The target is the bacterial antirestriction protein ArdR: MQFKKKIADEFRQNERPDLKGGVVVIFENEVSGWMNELRDPQHWEPGCVAIDENNKMWLAVGGNPYDGAMEWRKIPEARIARK

The starting binder is a nanobody, numbered sequentially along its chain: QVQLVESGGGLVQAGDSLRLSCAASGRTSSILSMAWFRQAPGKEREFVAAINFIADKTYYADSVRGRFTISKDNAKNTVNLRMNSLKSEDTAIYYCAADDSAYGRANYYEDWFAYWGQGTQVTVSS

Folding the sequences together gives this model.
């Protein structure tokens, strides 16, 4: 999770600083996309991690890669920080 | 505001190639994905090809995979669709679409895209 935070920060700072807010979406340690707000889990394959400007994270869960995920499940910050 | 203008449509014979272009204007820096859809007479609009500008990945409907190529011309804010080995079944109005999000999936649906061109007719005769 800290590695994904670094990837998202680098994307926001170096690649697309013009994209304010929203979520950076990461799949298998690569930037997969971006949305102006967290929504539509079915647009993403399961295992994607969405990261907002405050480093809150959600995991795309359920479904399958072809049909997309069923929901975004929030990843608690306290559990991320303790690793 | 984003405006999309398609060009390059026309009448061709089966087996020919054709290149469609979609020029974007307005607030184009916000565009993170573009796609082509098509609508044949009496049919629903269907996905053809898409490109994700963030991941630099392209996606194709099964019916066109291996024959069509979507690409971006970075210098012109233009997305192209090169169509090879055209069939009569490819006859349709081809629409360019764009969105402010970049999605990471194999299939794309028309309600995912905020901006649309007016379409260009492609007619493939035998």
């Amino acid at each position: 999770m800290q590695f994904k935070k670094k990837i998202a920060d680098e994307f926001r700072q170096n690649e697309r600083p013009d994209l304010k807010g929203g979520v950076v979406v990461i799949f298998e340690n690569e930037v997969s996309g971006w949305m102006n707000e967290l929504r539509d889990p079915q647009h993403w394959e399961p295992g994607c991690v969405a990261i907002d400007e405050n480093n809150k994270m959600w995991l795309a869960v359920g479904g399958n890669p072809y049909d997309g995920a069923m929901e975004w499940r929030k990843i608690p910050e306290a559990r991320i920080a303790r690793k | 505001q984003v405006q999309l203008v398609e060009s390059g449509g026309g009448l061709v014979q089966a087996g020919d190639s054709l290149r469609l272009s979609c020029a974007a204007s307005g607030r184009t820096s916000s565009i993170l994905s573009m796609a082509w859809f098509r609508q044949a007479p009496g049919k629903e609009r269907e996905f053809v090809a898409a490109i994700n500008f963030i991941a630099d990945k392209t996606y194709y409907a099964d019916s066109v995979r291996g024959r069509f190529t979507i690409s971006k011309d970075n210098a012109k804010n233009t997305v192209n669709l090169r169509m090879n080995s055209l069939k009569s079944e490819d006859t349709a109005i081809y629409y360019c679409a764009a969105d402010d999000s970049a999605y990471g999936r194999a299939n794309y649906y028309e309600d995912w895209f905020a901006y649309w061109g007016q379409g260009t007719q492609v007619t493939v005769s035998s």

The site on ArdR includes helix residues Phe11, Gln42 and His43, a strand running from Val31 to Trp34, and loop residues such as Arg39, Asp40, Trp44, Glu45 and Pro65 to Gly68. All structures and outcomes here are computed, with each effect on binding estimated from a modelled complex and none measured. Every variant is made from the running best and compared with it. That is initially the starting design, which has no reliable placement on the target and thus no contacts to assign.

Q: What does G104V do to a CDR3 glycine with no established contacts?

A: It is predicted to be harmful and is dropped. The binder still has no dependable pose. Valine restricts the backbone more than glycine does, but no contacts show whether that matters.

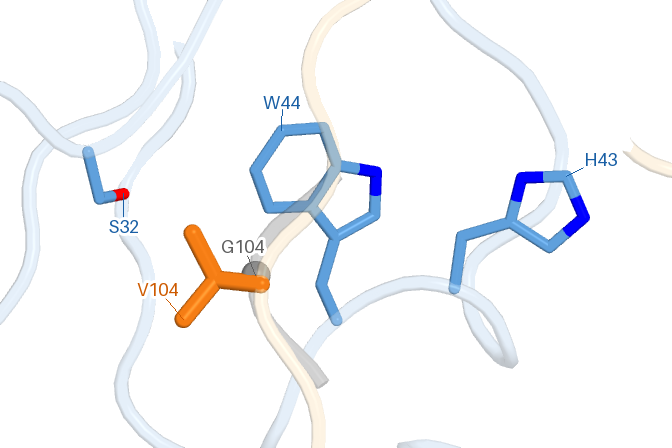
G104V near target Ser32, His43 and Trp44, with the old side chain gray, the new one orange and target residues blue in all close-ups. Dashes in these pictures mark polar contacts in a single prediction; the text goes by what most predictions agree on, which may be fewer bonds.

Q: How does A55Y fare, putting an aromatic ring on a CDR2 alanine with no known partner?

A: The variant is inferior by the score and is discarded. Its placement remains uncertain, leaving the loss unexplained.

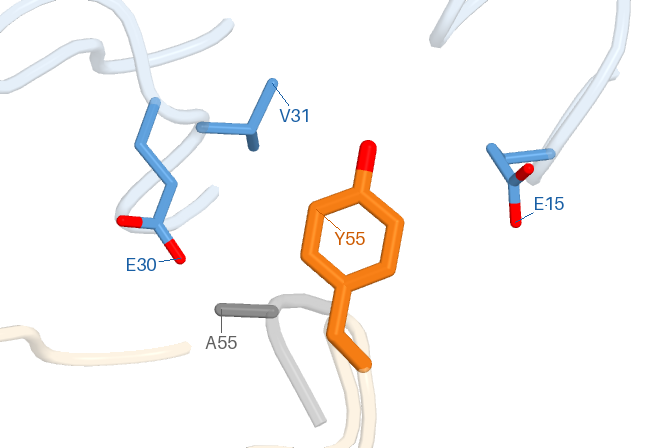
A55Y near target Glu15, Glu30 and Val31, with the old binder laid onto the new pose.

Q: Neither Ala102 nor Tyr103 in CDR3 has defined contacts. What comes of A102W + Y103Q?

A: A predicted loss, so neither stays. Moving aromatic bulk one position earlier yields no settled pose, and neither substitution can be blamed alone.

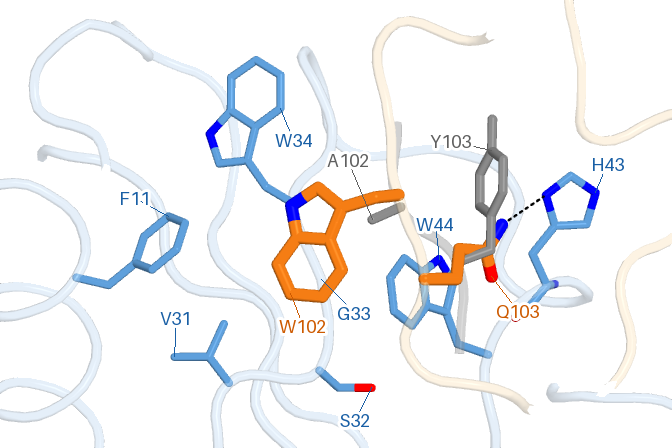
A102W + Y103Q near target Gly33, Trp34, His43 and Trp44.

Q: What about A102W + R105L, two hydrophobic replacements at CDR3 positions without assigned contacts?

A: The pair is predicted to be harmful and is set aside. There is no trustworthy interface from which to read a cause.

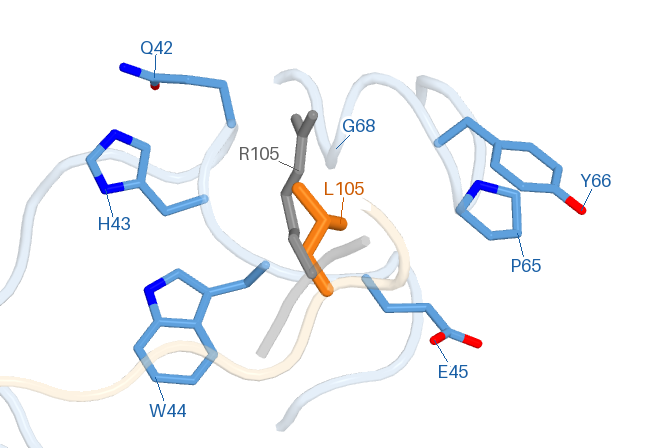
R105L near target His43, Trp44 and Tyr66.

Q: Ile54 in CDR2 has no known partner either. How does I54M, to a more flexible side chain, compare?

A: It is inferior by the score, and isoleucine stays. The pose is still unresolved, as is the reason.

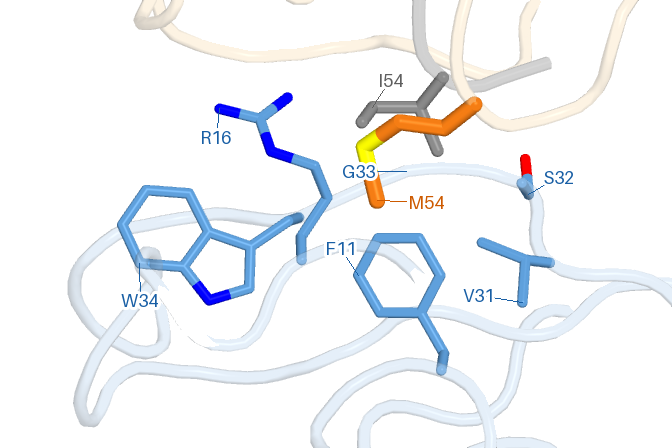
I54M near target Phe11, Val31 and Gly33.

Q: What follows from S101I + Y103Q + N107F, at CDR3 positions with no established contacts?

A: The result is a predicted loss, and all three are dropped. The hydrophobic groups added at 101 and 107 bring no reliable pose to interpret.

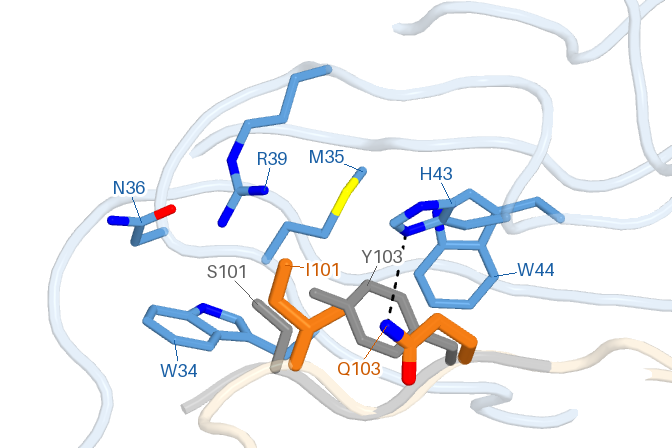
S101I + Y103Q near target Trp34, Arg39 and His43.

Q: R105K keeps the positive charge of the binder's still unplaced Arg105. What is the effect?

A: Lysine is predicted to be harmful and is rejected. It has fewer hydrogen-bond donors than arginine, though no contacts link that to the result.

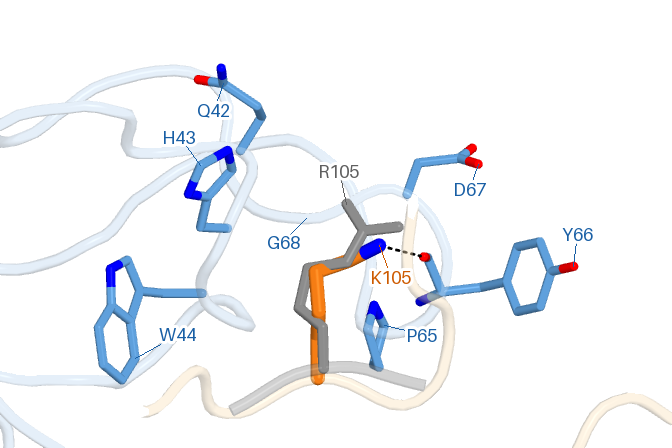
R105K near target Gln42, Tyr66 and Asp67.

Q: And R105M, which gives the same position a long, uncharged side chain?

A: This variant is inferior by the score and is not kept. It too lacks a credible pose.

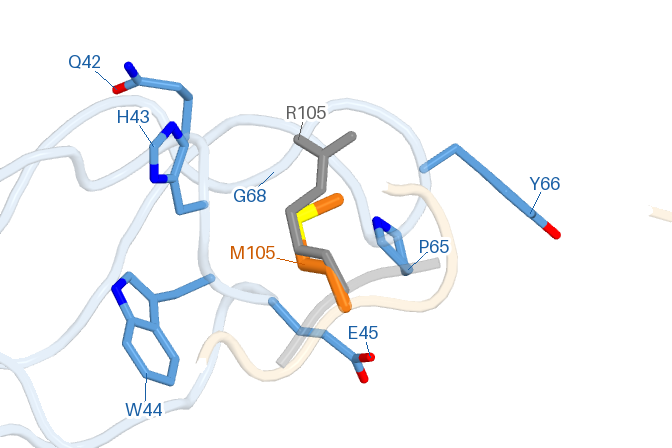
R105M near target His43, Trp44 and Tyr66.

Q: How does R105I, with a shorter, branched side chain, do there?

A: It gives a predicted loss, again without a pose to explain it. The starting design remains the running best.

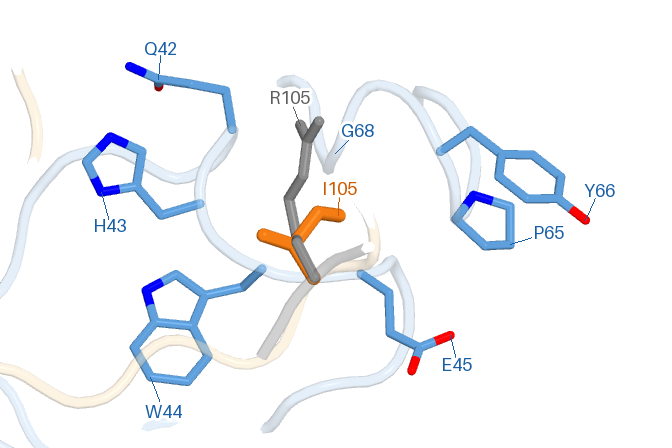
R105I near target His43, Tyr66 and Gly68.

Q: A102S adds a hydroxyl to a CDR3 alanine with no assigned contacts. What happens?

A: It is predicted to be helpful and becomes the running best. The binder now has a defined pose, in which its Ser102 hydrogen-bonds to the backbone of target Trp34. A small polar side chain probably suits this spot because it can reach the strand's backbone without crowding it.

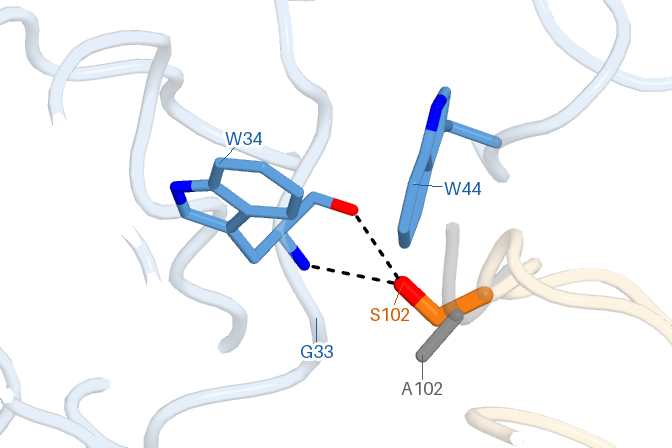
A102S near target Gly33, Trp34 and Trp44.

Q: In CDR3, Ser101 grazes target Arg39, and Trp112 rests on target His43. The binder's Arg105 hydrogen-bonds to the backbone of target Gln42, Tyr66 and Asp67 while packing against His43, Trp44 and Asp67. What does S101L + R105Y + W112Y do?

A: It brings a large predicted loss and is discarded. The pose is no longer reliable. Disturbing two residues that touch target His43 may be responsible, but the three substitutions cannot be separated.

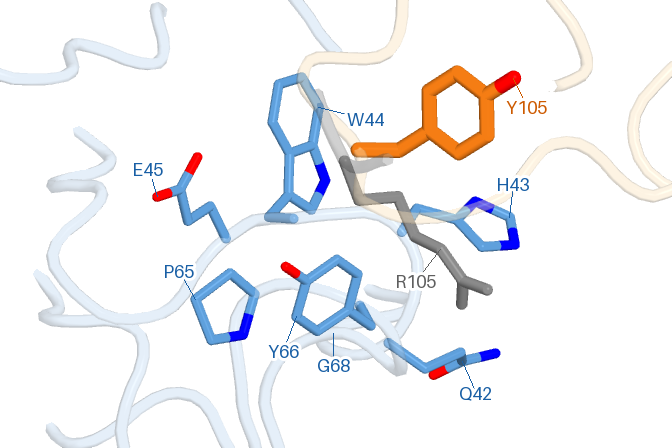
R105Y near target Gln42, His43, Trp44 and Tyr66.

Q: The binder's Ile54 lies against target Phe11 and Gly33, its Asn107 against Tyr66, and its Trp112 against His43. How does I54Q + N107W + W112Y compare?

A: It is far inferior by the score and is dropped, with no dependable placement left. Polar glutamine may be a poor partner for target Phe11. W112Y, shared with the previous variant, is also a suspect, though it is never tested alone.

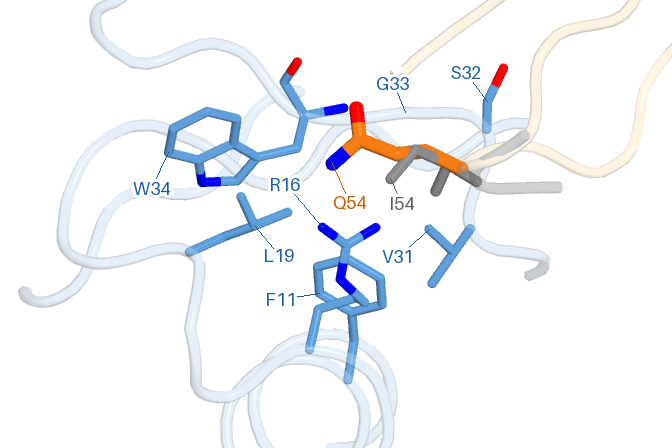
I54Q near target Phe11, Val31 and Gly33, with the variant laid onto the earlier design's pose.

Q: Leu32 in CDR1 packs against target Trp34, and the binder's Arg105 holds the backbone bonds described above. Its Ala106 touches target Tyr66 and shares a backbone hydrogen bond with Pro65. What comes of L32Q + R105I + A106R?

A: A predicted gain, and all three carry forward. The binder's Arg106 keeps the backbone bond, packs against target Pro65 and Tyr66, and forms a salt bridge with Glu45. Its Ile105 gives up arginine's hydrogen bonds and nestles against target His43, Tyr66, Asp67 and Gly68, while its Gln32 only brushes Trp34.

The new charge pair plausibly contributes, although nothing isolates it. R105I alone was a predicted loss in the starting design, so it may depend on its neighbours or simply be carried by them.

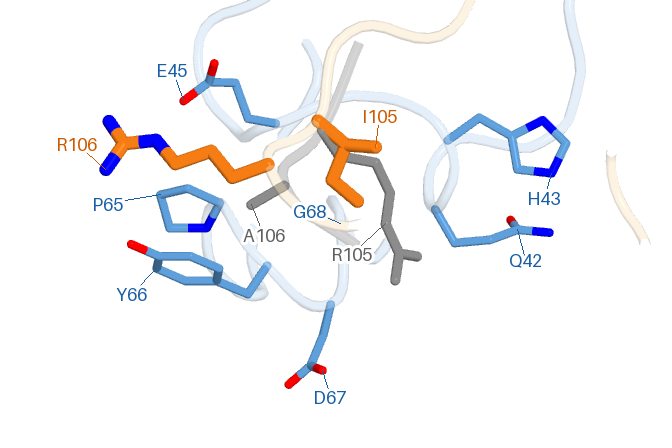
R105I + A106R near target His43, Glu45, Pro65 and Tyr66.

Q: Tyr109 in CDR3 makes only glancing contact with target Tyr66. What is the effect of Y109K?

A: The variant is superior by the score and becomes the running best. Its Lys109 has no consistent partner, although Lys57 in CDR2 now packs against target Glu30. Extra positive charge may suit this acidic surface, but the contacts offer no direct explanation.

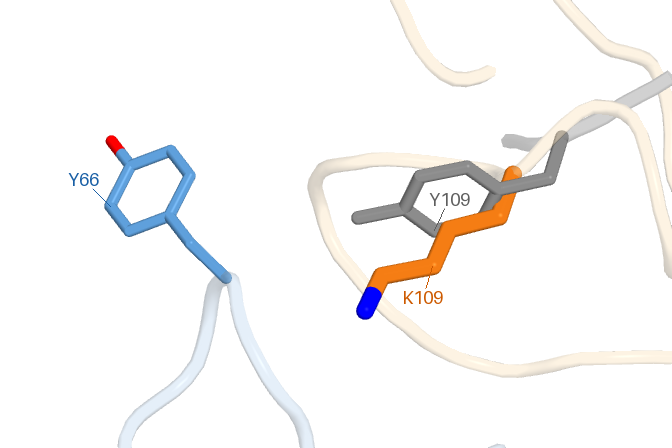
Y109K near target Tyr66.

Q: In CDR2, Ile54 meets target Phe11 and Gly33, while Lys57 both packs and forms a salt bridge with target Glu30. How does I54V + K57R fare?

A: It is predicted to be harmful, and neither substitution stays. Valine keeps the same partners, and arginine keeps the salt bridge but loses the packing. A looser fit at either position could explain the loss.

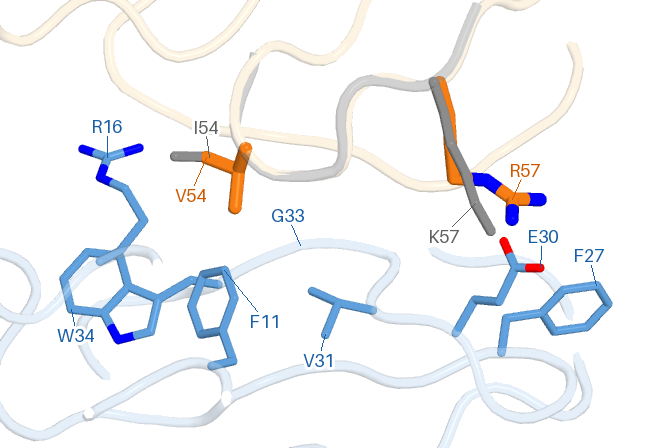
I54V + K57R near target Phe11, Glu30 and Gly33.

Q: The binder's Ser101 just reaches target Arg39, and its Asn107 leans on target Tyr66. What does S101D + N107Y do?

A: The pair is predicted to be helpful and is kept. The binder's Asp101 forms a salt bridge with target Arg39, and its Tyr107 packs against Tyr66, while its Ile105 loses touch with Asp67. Charge pairing and a broader aromatic surface are both reasonable sources of the gain.

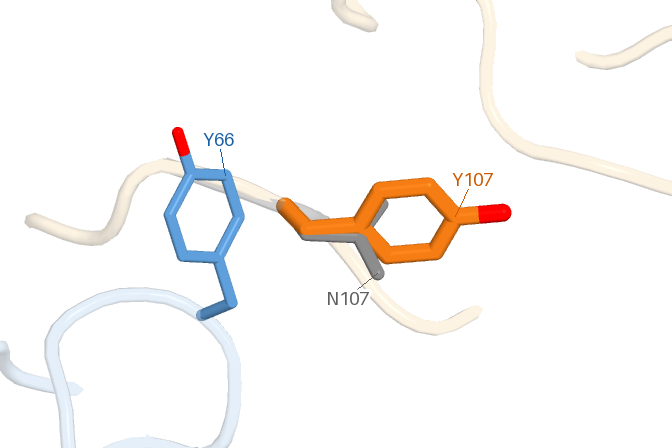
N107Y near target Tyr66.

Q: In CDR3, Gly104 makes backbone-to-backbone hydrogen bonds with target His43 and Glu45, and Tyr108 has no lasting contact. What follows from G104N + Y108F?

A: This variant is superior by the score and takes over as the running best. The binder's Asn104 retains the backbone bonds and adds packing against target Ser32, Trp44 and Cys48, while its Phe108 stays out of steady contact. Salt bridges from binder Lys57 to target Glu30 and from binder Lys109 to target Asp67 are lost, though the latter was not steady when that lysine arrived.

Asparagine probably fills spare room while tolerating glycine-like backbone angles, which valine, tried in the starting design, does poorly. Its contribution is not separated from that of Y108F.

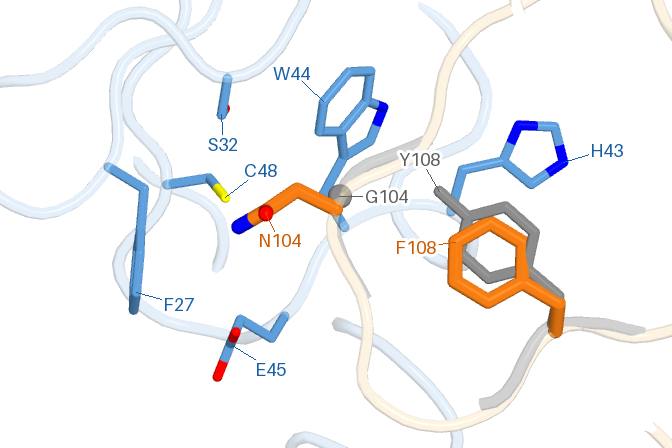
G104N + Y108F near target Ser32, His43, Trp44, Glu45 and Cys48.

Q: Ala55 in CDR2 sits against target Ser32. How does A55W compare?

A: It is a predicted loss, so alanine stays. Tryptophan contacts target Phe11, Glu15 and Val31 in place of Ser32, and the binder's Asn104 gains a hydrogen bond to target Glu45. Added contacts do not guarantee a gain. Together with A55Y, this suggests that a large ring fits poorly here.

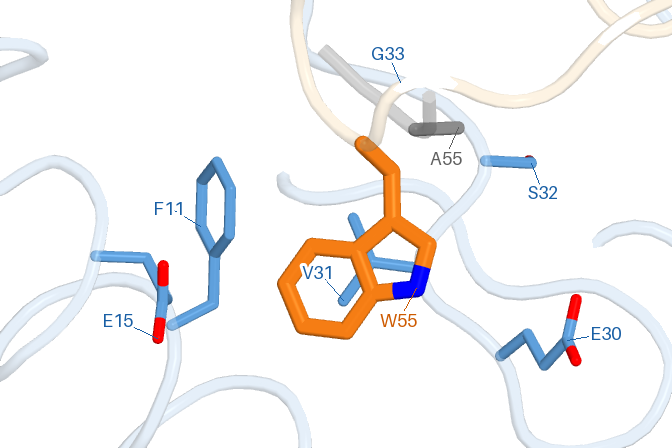
A55W near target Phe11, Glu15, Val31 and Ser32.

Q: The binder's Ile54 packs against target Phe11 and Gly33, and its Ser102 bonds to the Trp34 backbone. Its Asn104 bonds to the backbone of target His43 and Glu45 and touches Ser32, Trp44 and Cys48. What comes of I54V + S102H + N104P?

A: The combination is predicted to be very harmful and is rejected. No reliable pose survives. Proline has no backbone NH to donate, and histidine may crowd the space serine occupies, but the blame cannot be divided among the three.

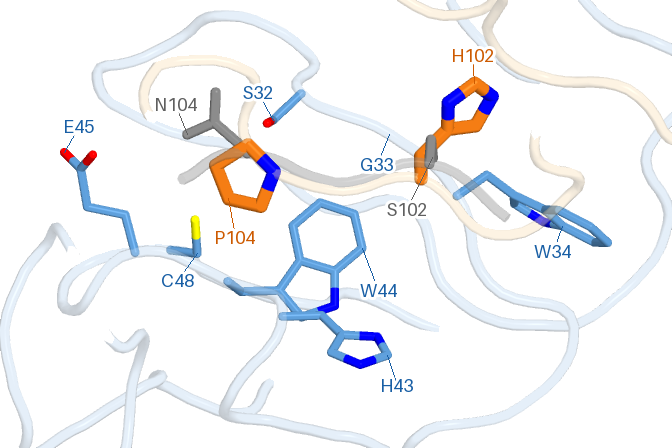
S102H + N104P near target Trp34, His43, Trp44 and Glu45.

The best design overall carries L32Q + S101D + A102S + G104N + R105I + A106R + N107Y + Y108F + Y109K. It is far superior to the start by the score, and its interface is predicted with confidence.

Its sequence is: QVQLVESGGGLVQAGDSLRLSCAASGRTSSIQSMAWFRQAPGKEREFVAAINFIADKTYYADSVRGRFTISKDNAKNTVNLRMNSLKSEDTAIYYCAADDDSYNIRYFKEDWFAYWGQGTQVTVSS

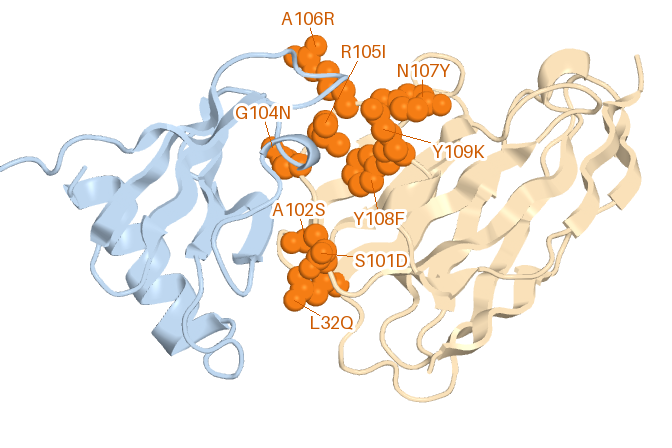
The whole final complex, with the target pale blue, the binder pale orange and side chains that differ from the start as orange spheres.

Against ArdR, the predictions favor a CDR3 that bonds to the target's backbone. They support a small hydroxyl side chain at binder position 102 for target Trp34, and asparagine at 104 with its backbone free to pair with target His43 and Glu45. They also favor complementary charges, though these were tested only in combinations: aspartate at 101 for target Arg39, despite the like charge of nearby Asp40, and arginine at 106 for target Glu45.

Around these, the modelled interface uses binder Tyr103, Ile105 and Trp112 to cover target His43, and binder Ile105 and Arg106 to pack against Tyr66, which also hydrogen-bonds to framework Asp62. In CDR2, Ile54 supplies hydrophobic contact with target Phe11, while Asn52 and the small Ala55 meet target Ser32.

The predictions disfavor large rings at binder position 55, valine at 104 and methionine at 54. With less certainty, since these changes came in groups, they also argue against bulk at 102, proline at 104, a smaller or polar residue at 54, and replacing Tyr103 or Trp112.